# Shaping a nanobody against the protein C3NG28

The binder covered a surface of C3NG28 (its UniProt accession) made of helices, strand residues and loops, where hydrophobic side chains lay beside charged groups and exposed backbone.

Target sequence: MLIIIRPSGEIALKSPRSRRNFEHTLANNIRSVIKEGKIWRSQGVLFLEVNDNNKNIEELSKVFGIASFSPVMSIKSYNNNLEDIINKAKEVFAEIVKGKIFSVRAKRIGSHNFTSLDVQRKVGEALYPFSRGVNLENPEVEVFIEIRNDVAYFYYKIIKGPRGLPVGVAGKTVVLFSGGIDSPVATWMMMKRGSIPVILNFNLGGSVHRKFVLEELSVLRKWSGGHKLKLFIVNGTDVLIKLSQIEKRNRVVMLKRVMYKVAERLCDKANAKSITTGESLSQVSSQTMTNLYVTEYGIKYPIFRPLIGFDKEEIVELARKIGTYEYSIKLPEYCAISTKARTSVELDEVLKDEENLNIDYEKVLENSEVIEI

Starting nanobody: EVQLVESGGGLVQPGGSLRLSCAASGFTFSRYYMSWVRQAPGKGLEWIGRIYTSGDTDYNPSLKSLVTISRDNSKNTLYLQMNSLRAEDTATYYCARYGRYLSDAFDIWGQGTTVTVSS

A model of the two together, with the target as the first chain:
């Protein structure tokens, strides 16, 4: 089975050097996901030759950088003879347009002694007797003929891809991954911009917490374009003991600051240039403008919050689409950073407490469990 | 009144074993995560381990082979079994109750029981 794969339009807008790199990365990602296939680039599209199965279609639908793709029904080599194309279109499409209102779309790449309109008109005339009529704006079925040099490709399905950029073109980001609803969605959004996530989990909930984090990452792994997901699991309990020494109102922000500082060390180790969180503005009291300012104060890497402007219901909708929601909602309440505690912090007080706690962030990271998914 | 009372401390020889108990009262013990924490003379607090409501446990990696935490919800009692004791295990041992969320840290502590490992 041959599949025509159309890269995201954003890729076409890149400089020639960047476009080549992005298309090459996309092809490599598809090759990693579709192991038994052959893939090659040709004049603005990718071709994938693969054994016919529904699993390959499902996997392609999750490769970032793909705008759309079409399984090809038939291929006809021709000697610049439009009649050969018309006869083949009739053979392939008659049953598909039978009893339906249809339209014909034609696309040409190369030099021909006929126009795309010639193809559309003559194929439409040949198919019309099988149909209930033609409607160019609102057909029940639309059939496609793509003519590339001396070969015609016949298809009628256009399957949407996830768009975005190929995973791998935008470098690495360390994701603070709690395993709730929001952090898997934030991870997905960063992959959609071509970033490779390096997952950092502060395990507060033991084996149950670990189980659901691993299940969520198995889902996200389907969207990673064949890139493995590296997970660092940190036992946060020694940090919690130290937090018992400071005022309760400061503890949530301080815990997040510790997580950010450990993430800094992981950025250094993994050669990542940013930290990503699933935080939304004002969703909980620790995420007010003031508290977010204090949480990130003095952190040397940029903090990306792809969900900062998202409503909770919008995040849930994305989580359902991605497939992580069903696991996120099973995470026990005790695994969460507090959602109901009132938090009101002052920067100088937090910085003083931080100095006094004197946490060895490098050691916290060194004691991590490392898993590849 | 919410209370945690540790017992079972005392003098033990190196290589010996000791079982500490923590009696809980004034709250629904079975609904709270519990922990053991110790403080050696002149040192800071050191976390030993945690037991969840499910009975699952987490341990400080440096102590994992030496300790076992268990709970008996019918007796409202937390236990710490320590084996192959060394002089550096000399400390005051505390049981502590977690708040409703783990990020709230410990909200109730016992008074501690002293273990001395000495020949």
């Amino acid at each position: 089975m041959l599949i025509i794969i159309r890269p995201s339009g954003e890729i076409a807008l890149k400089s020639p050097r960047s476009r080549r790199n992005f298309e090459h990365t996309l092809a490599n990602n598809i090759r990693s996901v579709i192991k038994e296939g052959k893939i090659w680039r040709s004049q603005g599209v990718l071709f994938l030759e693969v054994n016919d199965n529904n699993k390959n279609i499902e996997e392609l639908s999750k490769v970032f950088g793909i705008a759309s793709f079409s399984p090809v029904m038939s291929i006809k080599s021709y000697n610049n003879n439009l009649e050969d194309i018309i006869n083949k279109a009739k053979e392939v499409f008659a049953e598909i347009v039978k009893g339906k209102i249809f339209s014909v779309r034609a696309k040409r790449i190369g030099s021909h002694n006929f126009t795309s309109l010639d193809v559309q008109r003559k194929v439409g005339e040949a198919l019309y007797p099988f149909s209930r009529g033609v409607n160019l704006e609102n057909p029940e079925v639309e059939v496609f003929i793509e003519i590339r040099n001396d070969v015609a490709y016949f298809y009628y399905k256009i399957i949407k891809g996830p768009r975005g950029l190929p995973v791998g073109v935008a470098g690495k980001t360390v994701v603070l991954f709690s395993g709730g609803i929001d952090s898997p969605v934030a991870t997905w959004m960063m992959m959609k911009r071509g970033s490779i996530p390096v997952i950092l989990n502060f395990n507060l909930g033991g084996s149950v917490h670990r189980k659901f984090v691993l299940e969520e990452l198995s889902v996200l792994r389907k969207w990673s374009g064949g890139h493995k997901l590296k997970l660092f699991i940190v036992n946060g309990t020694d940090v919690l003991i130290k937090l018992s020494q400071i005022e309760k109102r400061n503890r949530v922000v301080m815990l997040k600051r510790v997580m950010y500082k450990v993430a800094e060390r992981l950025c250094d180790k993994a050669n990542a240039k940013s930290i990503t969180t699933g935080e939304s503005l004002s969703q909980v009291s620790s995420q007010t403008m003031t508290n977010l300012y204090v949480t990130e104060y003095g952190i040397k890497y940029p903090i990306f919050r792809p969900l900062i402007g998202f409503d909770k219901e919008e995040i849930v909708e994305l989580a359902r689409k991605i497939g992580t929601y069903e696991y996120s909602i099973k995470l026990p309440e005790y695994c969460a950073i507090s959602t109901k505690a009132r938090t009101s912090v002052e920067l100088d007080e937090v910085l003083k407490d931080e100095e006094n706690l004197n946490i060895d962030y490098e050691k916290v990271l060194e004691n991590s469990e490392v898993i590849e998914i | 009144e919410v209370q945690l009372v540790e017992s079972g401390g005392g003098l033990v020889q190196p290589g010996g074993s000791l079982r500490l108990s923590c009696a809980a009262s004034g709250f629904t013990f079975s609904r709270y995560y519990m922990s053991w924490v110790r403080q050696a003379p002149g040192k800071g607090l050191e976390w030993i381990g945690r037991i969840y409501t499910s009975g699952d446990t987490d341990y400080n990696p440096s102590l994992k082979s030496l300790v076992t935490i268990s709970r008996d919800n019918s007796k409202n009692t937390l236990y710490l079994q320590m084996n192959s004791l060394r002089a550096e295990d000399t400390a005051t041992y505390y049981c502590a109750r977690y708040g409703r969320y783990l990020s709230d840290a410990f909200d109730i502590w016992g008074q501690g029981t002293t273990v001395t490992v000495s020949s």

Numbering is sequential along each chain and follows no antibody scheme. Here, every residue numbered above 119 belongs to the target, and the rest to the binder. All structures and outcomes came from computation, not from an assay.

At the start, the binder's framework residues L45 and W47 rested on target I241, CDR2 lay against the G205–G206 loop, and CDR3 reached the stretch from E333 to S338. Each round mutated the best design so far, called the baseline.

## Round 1: D58S and S103D

Binder D58 in CDR2 grazed target G206, while S103 in CDR3 lay against I337 and hydrogen-bonded to the S338 backbone. The variant was predicted to be less able to bind, and was dropped. It could not be placed reliably on the target, so contacts offered no explanation.

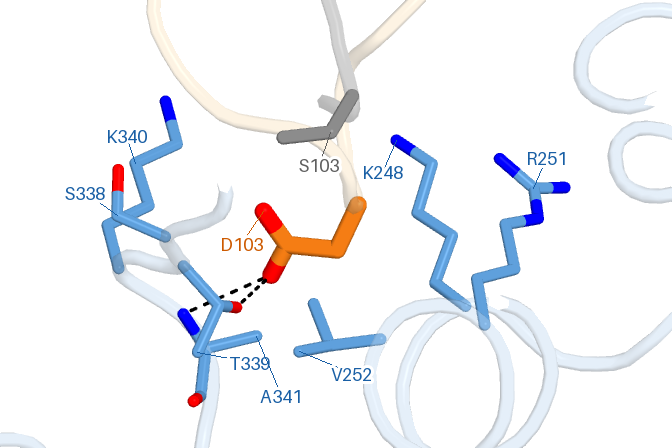
S103D near target K248, R251 and S338–A341, with the old binder laid onto the new pose (old side chain gray, new orange, target blue). Only one of the repeated predictions is pictured each time, with dashes for its possible hydrogen bonds; a bond that most other predictions lack is treated as absent in the text.

## Round 2: D58H

Binder D58, with its faint contact to target G206, was mutated alone. Following D58H, the target was expected to be bound worse than by the baseline. No dependable pose emerged to show why, and the starting design stayed.

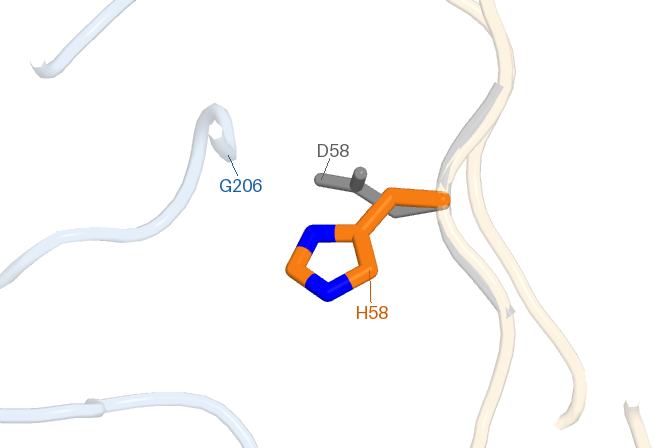
D58H and target G206, with the old binder overlaid on the new pose.

## Round 3: S54E and Y98W

Binder S54 in CDR2 had no lasting partner, and Y98 in CDR3 brushed target T237 and L240. Predicted binding was diminished by the pair, which was discarded. The placement was again uncertain, and neither mutation could be singled out.

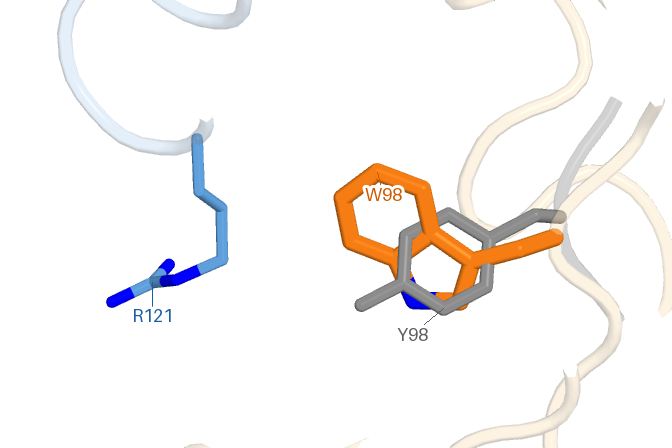
Y98W and target R121, with the old binder overlaid on the new pose.

## Round 4: Y98W and S103E

Binder Y98 lightly touched target T237 and L240, while S103 met I337 and the S338 backbone. The computed verdict was an improvement, and both mutations entered the baseline.

W98 settled against target L240 and Y334. E103 kept serine's contacts and also reached K248 and A341, while neighboring D104 gained a salt bridge to K248 and lost its bond to R251. The larger ring plausibly covered more hydrophobic surface, and the acid may have suited the nearby lysine, but their contributions were not separated.

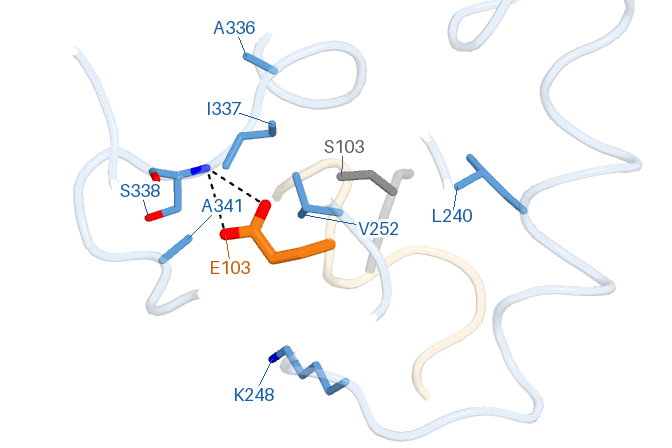
S103E among target K248, I337, S338 and A341.

## Round 5: W98Y and E103D

Binder W98 lay on target L240 and Y334, and E103 contacted K248, I337, S338 and A341. The variant was predicted to be slightly less able to bind, so the baseline stood.

Y98 only skimmed L204, L240 and Y334. D103 stayed against K248 and formed hydrogen bonds involving R251, K340 and A341. The shorter acid remained well engaged, so looser packing at position 98 may have caused the small loss.

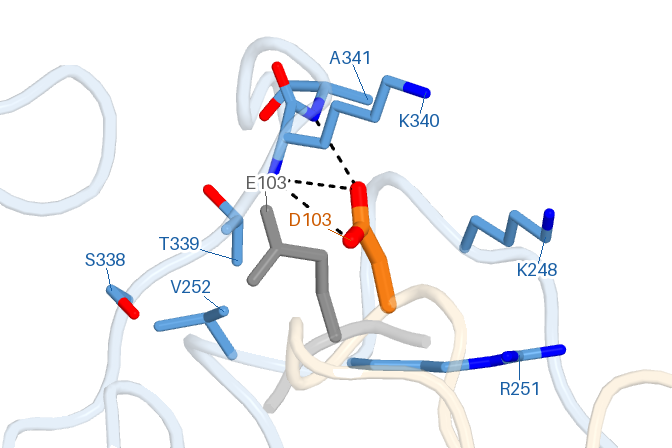
E103D among target K248, R251 and S338–A341.

## Round 6: Y33Q, W98Y, R100D and Y101Q

Binder Y33 in CDR1 touched target Y334, as did W98, which also met L240. In CDR3, R100 formed a salt bridge with E333, and Y101 leaned on E333 and S338. Following these mutations, the target was expected to be bound about as well as by the baseline, which was retained.

Q33 hydrogen-bonded to Y334, D100 had no stable contact, and Y98 and Q101 touched only lightly. New contacts from L102 to Y334 and from E103 to R251 and T339 may have compensated. The salt bridge appeared dispensable in this combination.

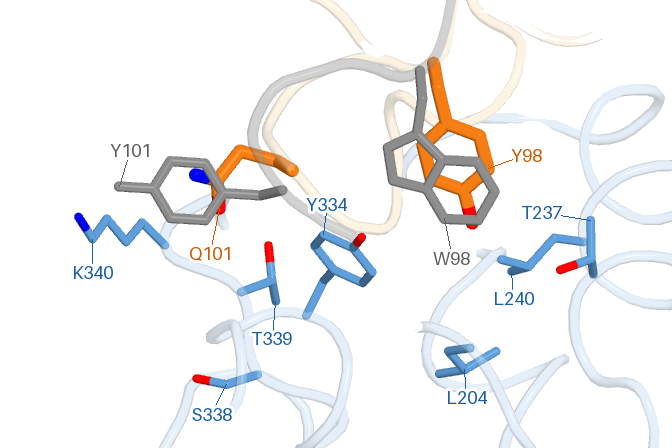
Y101Q and W98Y near target L204, L240, Y334 and S338–K340.

## Round 7: D58Y, E103S and A105L

Binder D58 rested on target G206, E103 lay between K248 and the S338 loop, and A105 in CDR3 just reached L240. Predicted binding was essentially unaffected, and nothing was carried forward.

In a shifted pose, Y58 covered L204–G206 and hydrogen-bonded to N235, L105 pressed on L240, and S103 kept to K248. Framework V37 and L45 lost target I241, perhaps canceling what the larger side chains added.

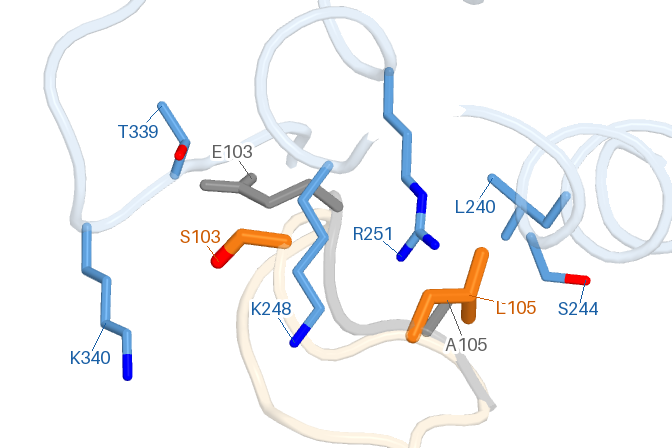
E103S and A105L near target L240, S244 and K248, with the old binder overlaid on the new pose.

## Round 8: D58Y, E103S and A105M

The same binder residues were mutated: D58 by target G206, E103 by K248 and the S338 loop, and A105 by L240. The computed result was a neutral change, leaving the baseline in place.

The binder moved, with Y58 bonding to the N203 backbone and M105 reaching L240 and L243. However, W98 left Y334 and S103 contacted only K248. Gains and losses seemed to balance.

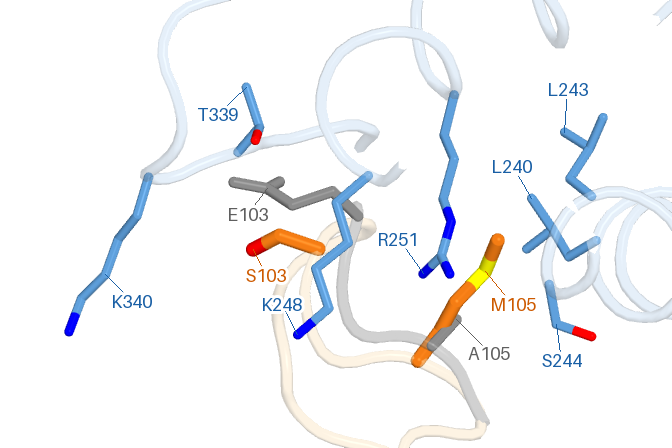
E103S and A105M near target L240, L243 and K248, with the old binder overlaid on the new pose.

## Round 9: S54T, D58H, A105L and F106M

Binder S54 lacked a regular partner, D58 sat on target G206, A105 grazed L240, and F106 in CDR3 covered T237, L240 and I241. The variant was predicted to be far better able to bind, and became the baseline.

The pose changed. T54 hydrogen-bonded to S207, while H58 lay along N235 and T237 and hydrogen-bonded to D238. L105 met L240 and S244, and M106 hardly touched I241.

Histidine can donate a hydrogen bond to an acid that aspartate would tend to repel. Yet D58H alone had lowered predicted binding in round 2, so any benefit probably depended on the other mutations and the altered pose.

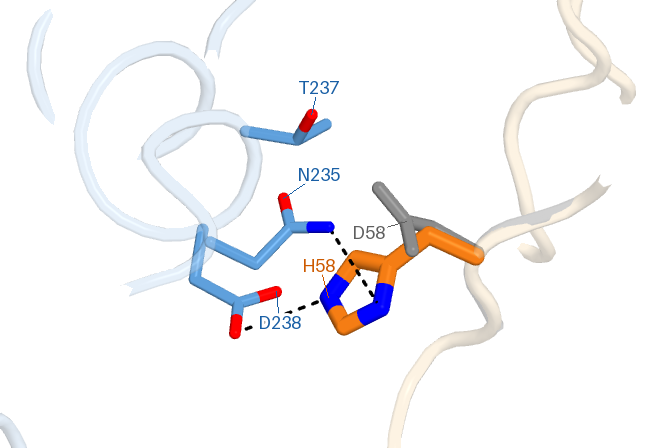
D58H beside target N235, T237 and D238, with the old binder overlaid on the new pose.

## Round 10: R50Y, L102I and M106F

Binder R50 in CDR2 hydrogen-bonded to target T237 and the L204 backbone. L102 in CDR3 touched R251 and V252 and paired backbones with S338, while M106 brushed I241. Following these mutations, the target was expected to be bound worse than by the baseline, and they were set aside.

I102 and F106 both gained packing, but Y50 exchanged arginine's hydrogen bonds for ones to N235 and D238, and Y33 lost its bond to Y334. Disruption of that polar network was a plausible cause.

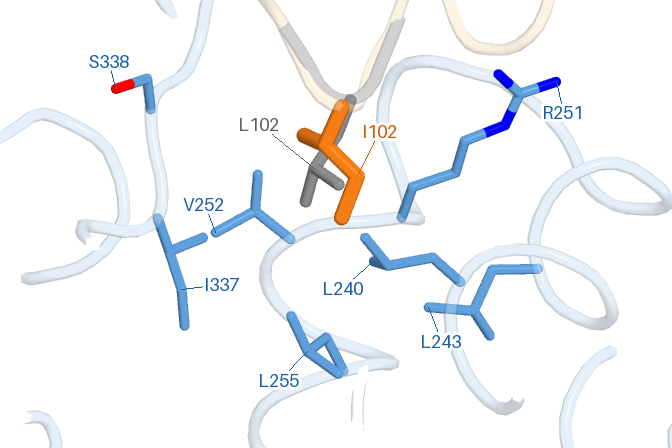
L102I among target L240, R251, V252 and L255.

## Round 11: T54V and I108S

Binder T54 hydrogen-bonded to target S207, and I108 in CDR3 made no consistent contact. Predicted binding was enhanced, and both mutations were kept.

V54 gave up the hydrogen bond and nestled against V208, while L102 gained L255. Valine resembles threonine in shape but lacks its hydroxyl, which may have suited a nonpolar neighbor. S108 found no stable partner, though an indirect effect remained possible.

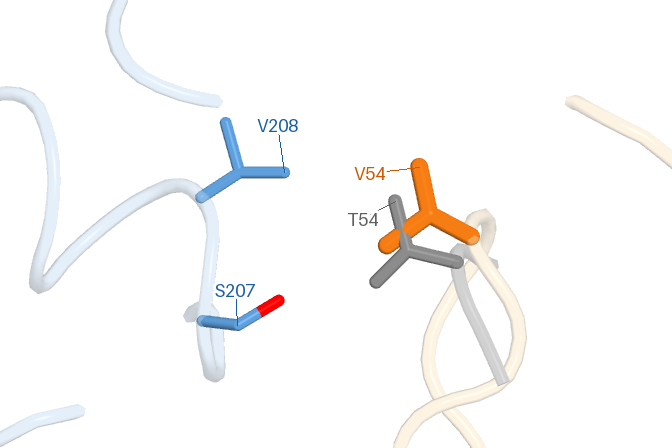
T54V beside target S207 and V208.

## Round 12: E103Y

Binder E103 lay against target K248 and T339, with hydrogen bonds to R251 and the K340 backbone. The computed verdict was a setback, so glutamate stayed.

Y103 turned toward L240, V252, L255 and I337, the patch used by binder L102. L102 lost V252, and W98 lost L240. The ring apparently competed with its neighbors while sacrificing the bond to K340, so more packing at one position did not improve the whole.

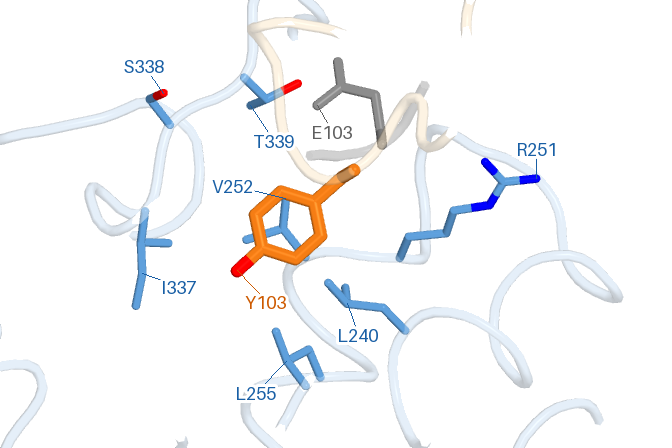
E103Y among target L240, R251, V252, L255 and I337.

## Round 13: G99S, L102I and M106F

In the binder's CDR3, G99 grazed target Y334, L102 occupied the hydrophobic patch around V252, and M106 skimmed I241. Predicted binding was about unchanged, and the baseline held.

I102 preserved the patch contacts and the S338 backbone bond, while S99 and F106 remained marginal. Tolerance of L102I and M106F here suggested that R50Y had caused the loss in round 10, although the backgrounds differed.

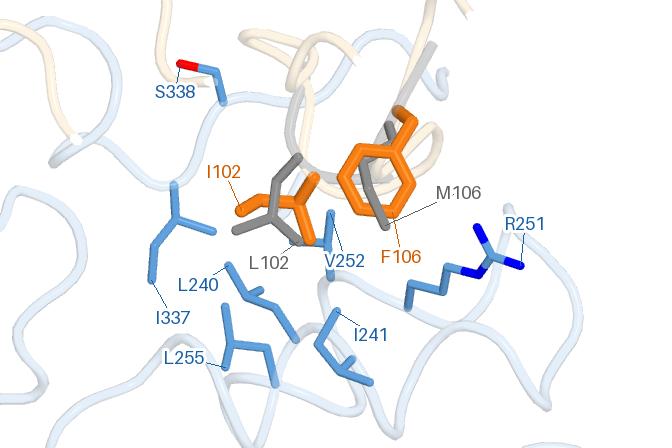
L102I and M106F near target L240, I241, V252, L255 and I337.

## Round 14: D56T and R100H

Binder D56 in CDR2 hydrogen-bonded to both the side chain and backbone of target S207, and R100 formed its salt bridge with E333. The variant was predicted to be far less able to bind, and was rejected.

No reliable pose was obtained. Because losing the salt bridge had been tolerated in round 6, D56T was the likelier cause, but neither mutation was tested alone.

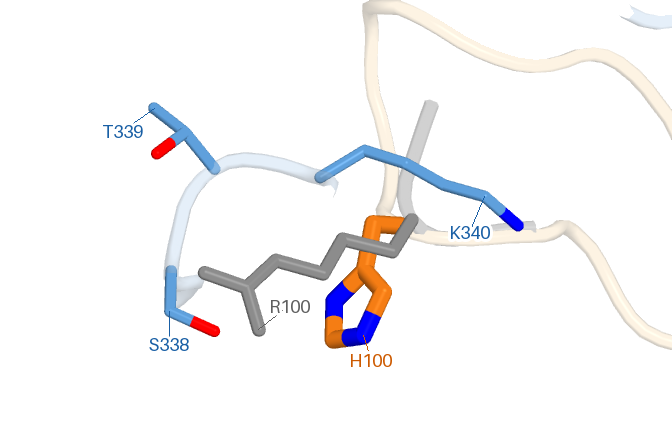
R100H and target S338–K340, with the old binder overlaid on the new pose.

## The final design

The best design came from round 11 and was predicted to bind far better than the start, with a confidently modeled interface. It carried S54V, D58H, Y98W, S103E, A105L, F106M and I108S.

Final sequence: EVQLVESGGGLVQPGGSLRLSCAASGFTFSRYYMSWVRQAPGKGLEWIGRIYTVGDTHYNPSLKSLVTISRDNSKNTLYLQMNSLRAEDTATYYCARWGRYLEDLMDSWGQGTTVTVSS

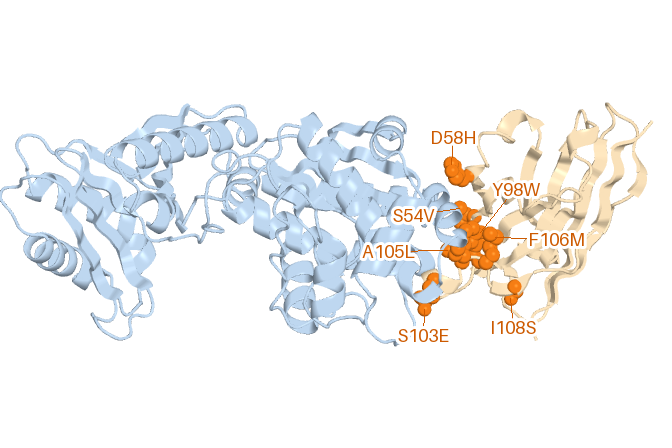
The final complex, with the target pale blue, the binder pale orange and side chains that differ from the start as orange spheres.

## What this target wants

The predictions favored a CDR3 with hydrophobic side chains around target L240: tryptophan at binder position 98, also reaching Y334, leucine or isoleucine at 102, and leucine at 105. Acids at 103 and 104 suited the basic rim of K248, R251 and K340. Binder Y33 on Y334, W47 on T237 and I241, and Y101 on S338–K340 extended the footprint.

In CDR2, the predictions favored polar anchors: R50 for target L204 and T237, D56 for S207 and, in the final pose, H58 for D238. A small nonpolar residue at 54 suited V208.

They argued against a bulky aromatic at 103 and, less directly, against replacing R50 or D56, whereas position 106 tolerated methionine or phenylalanine. Most of these preferences emerged from combined mutations, so they may not transfer one at a time to a different pose.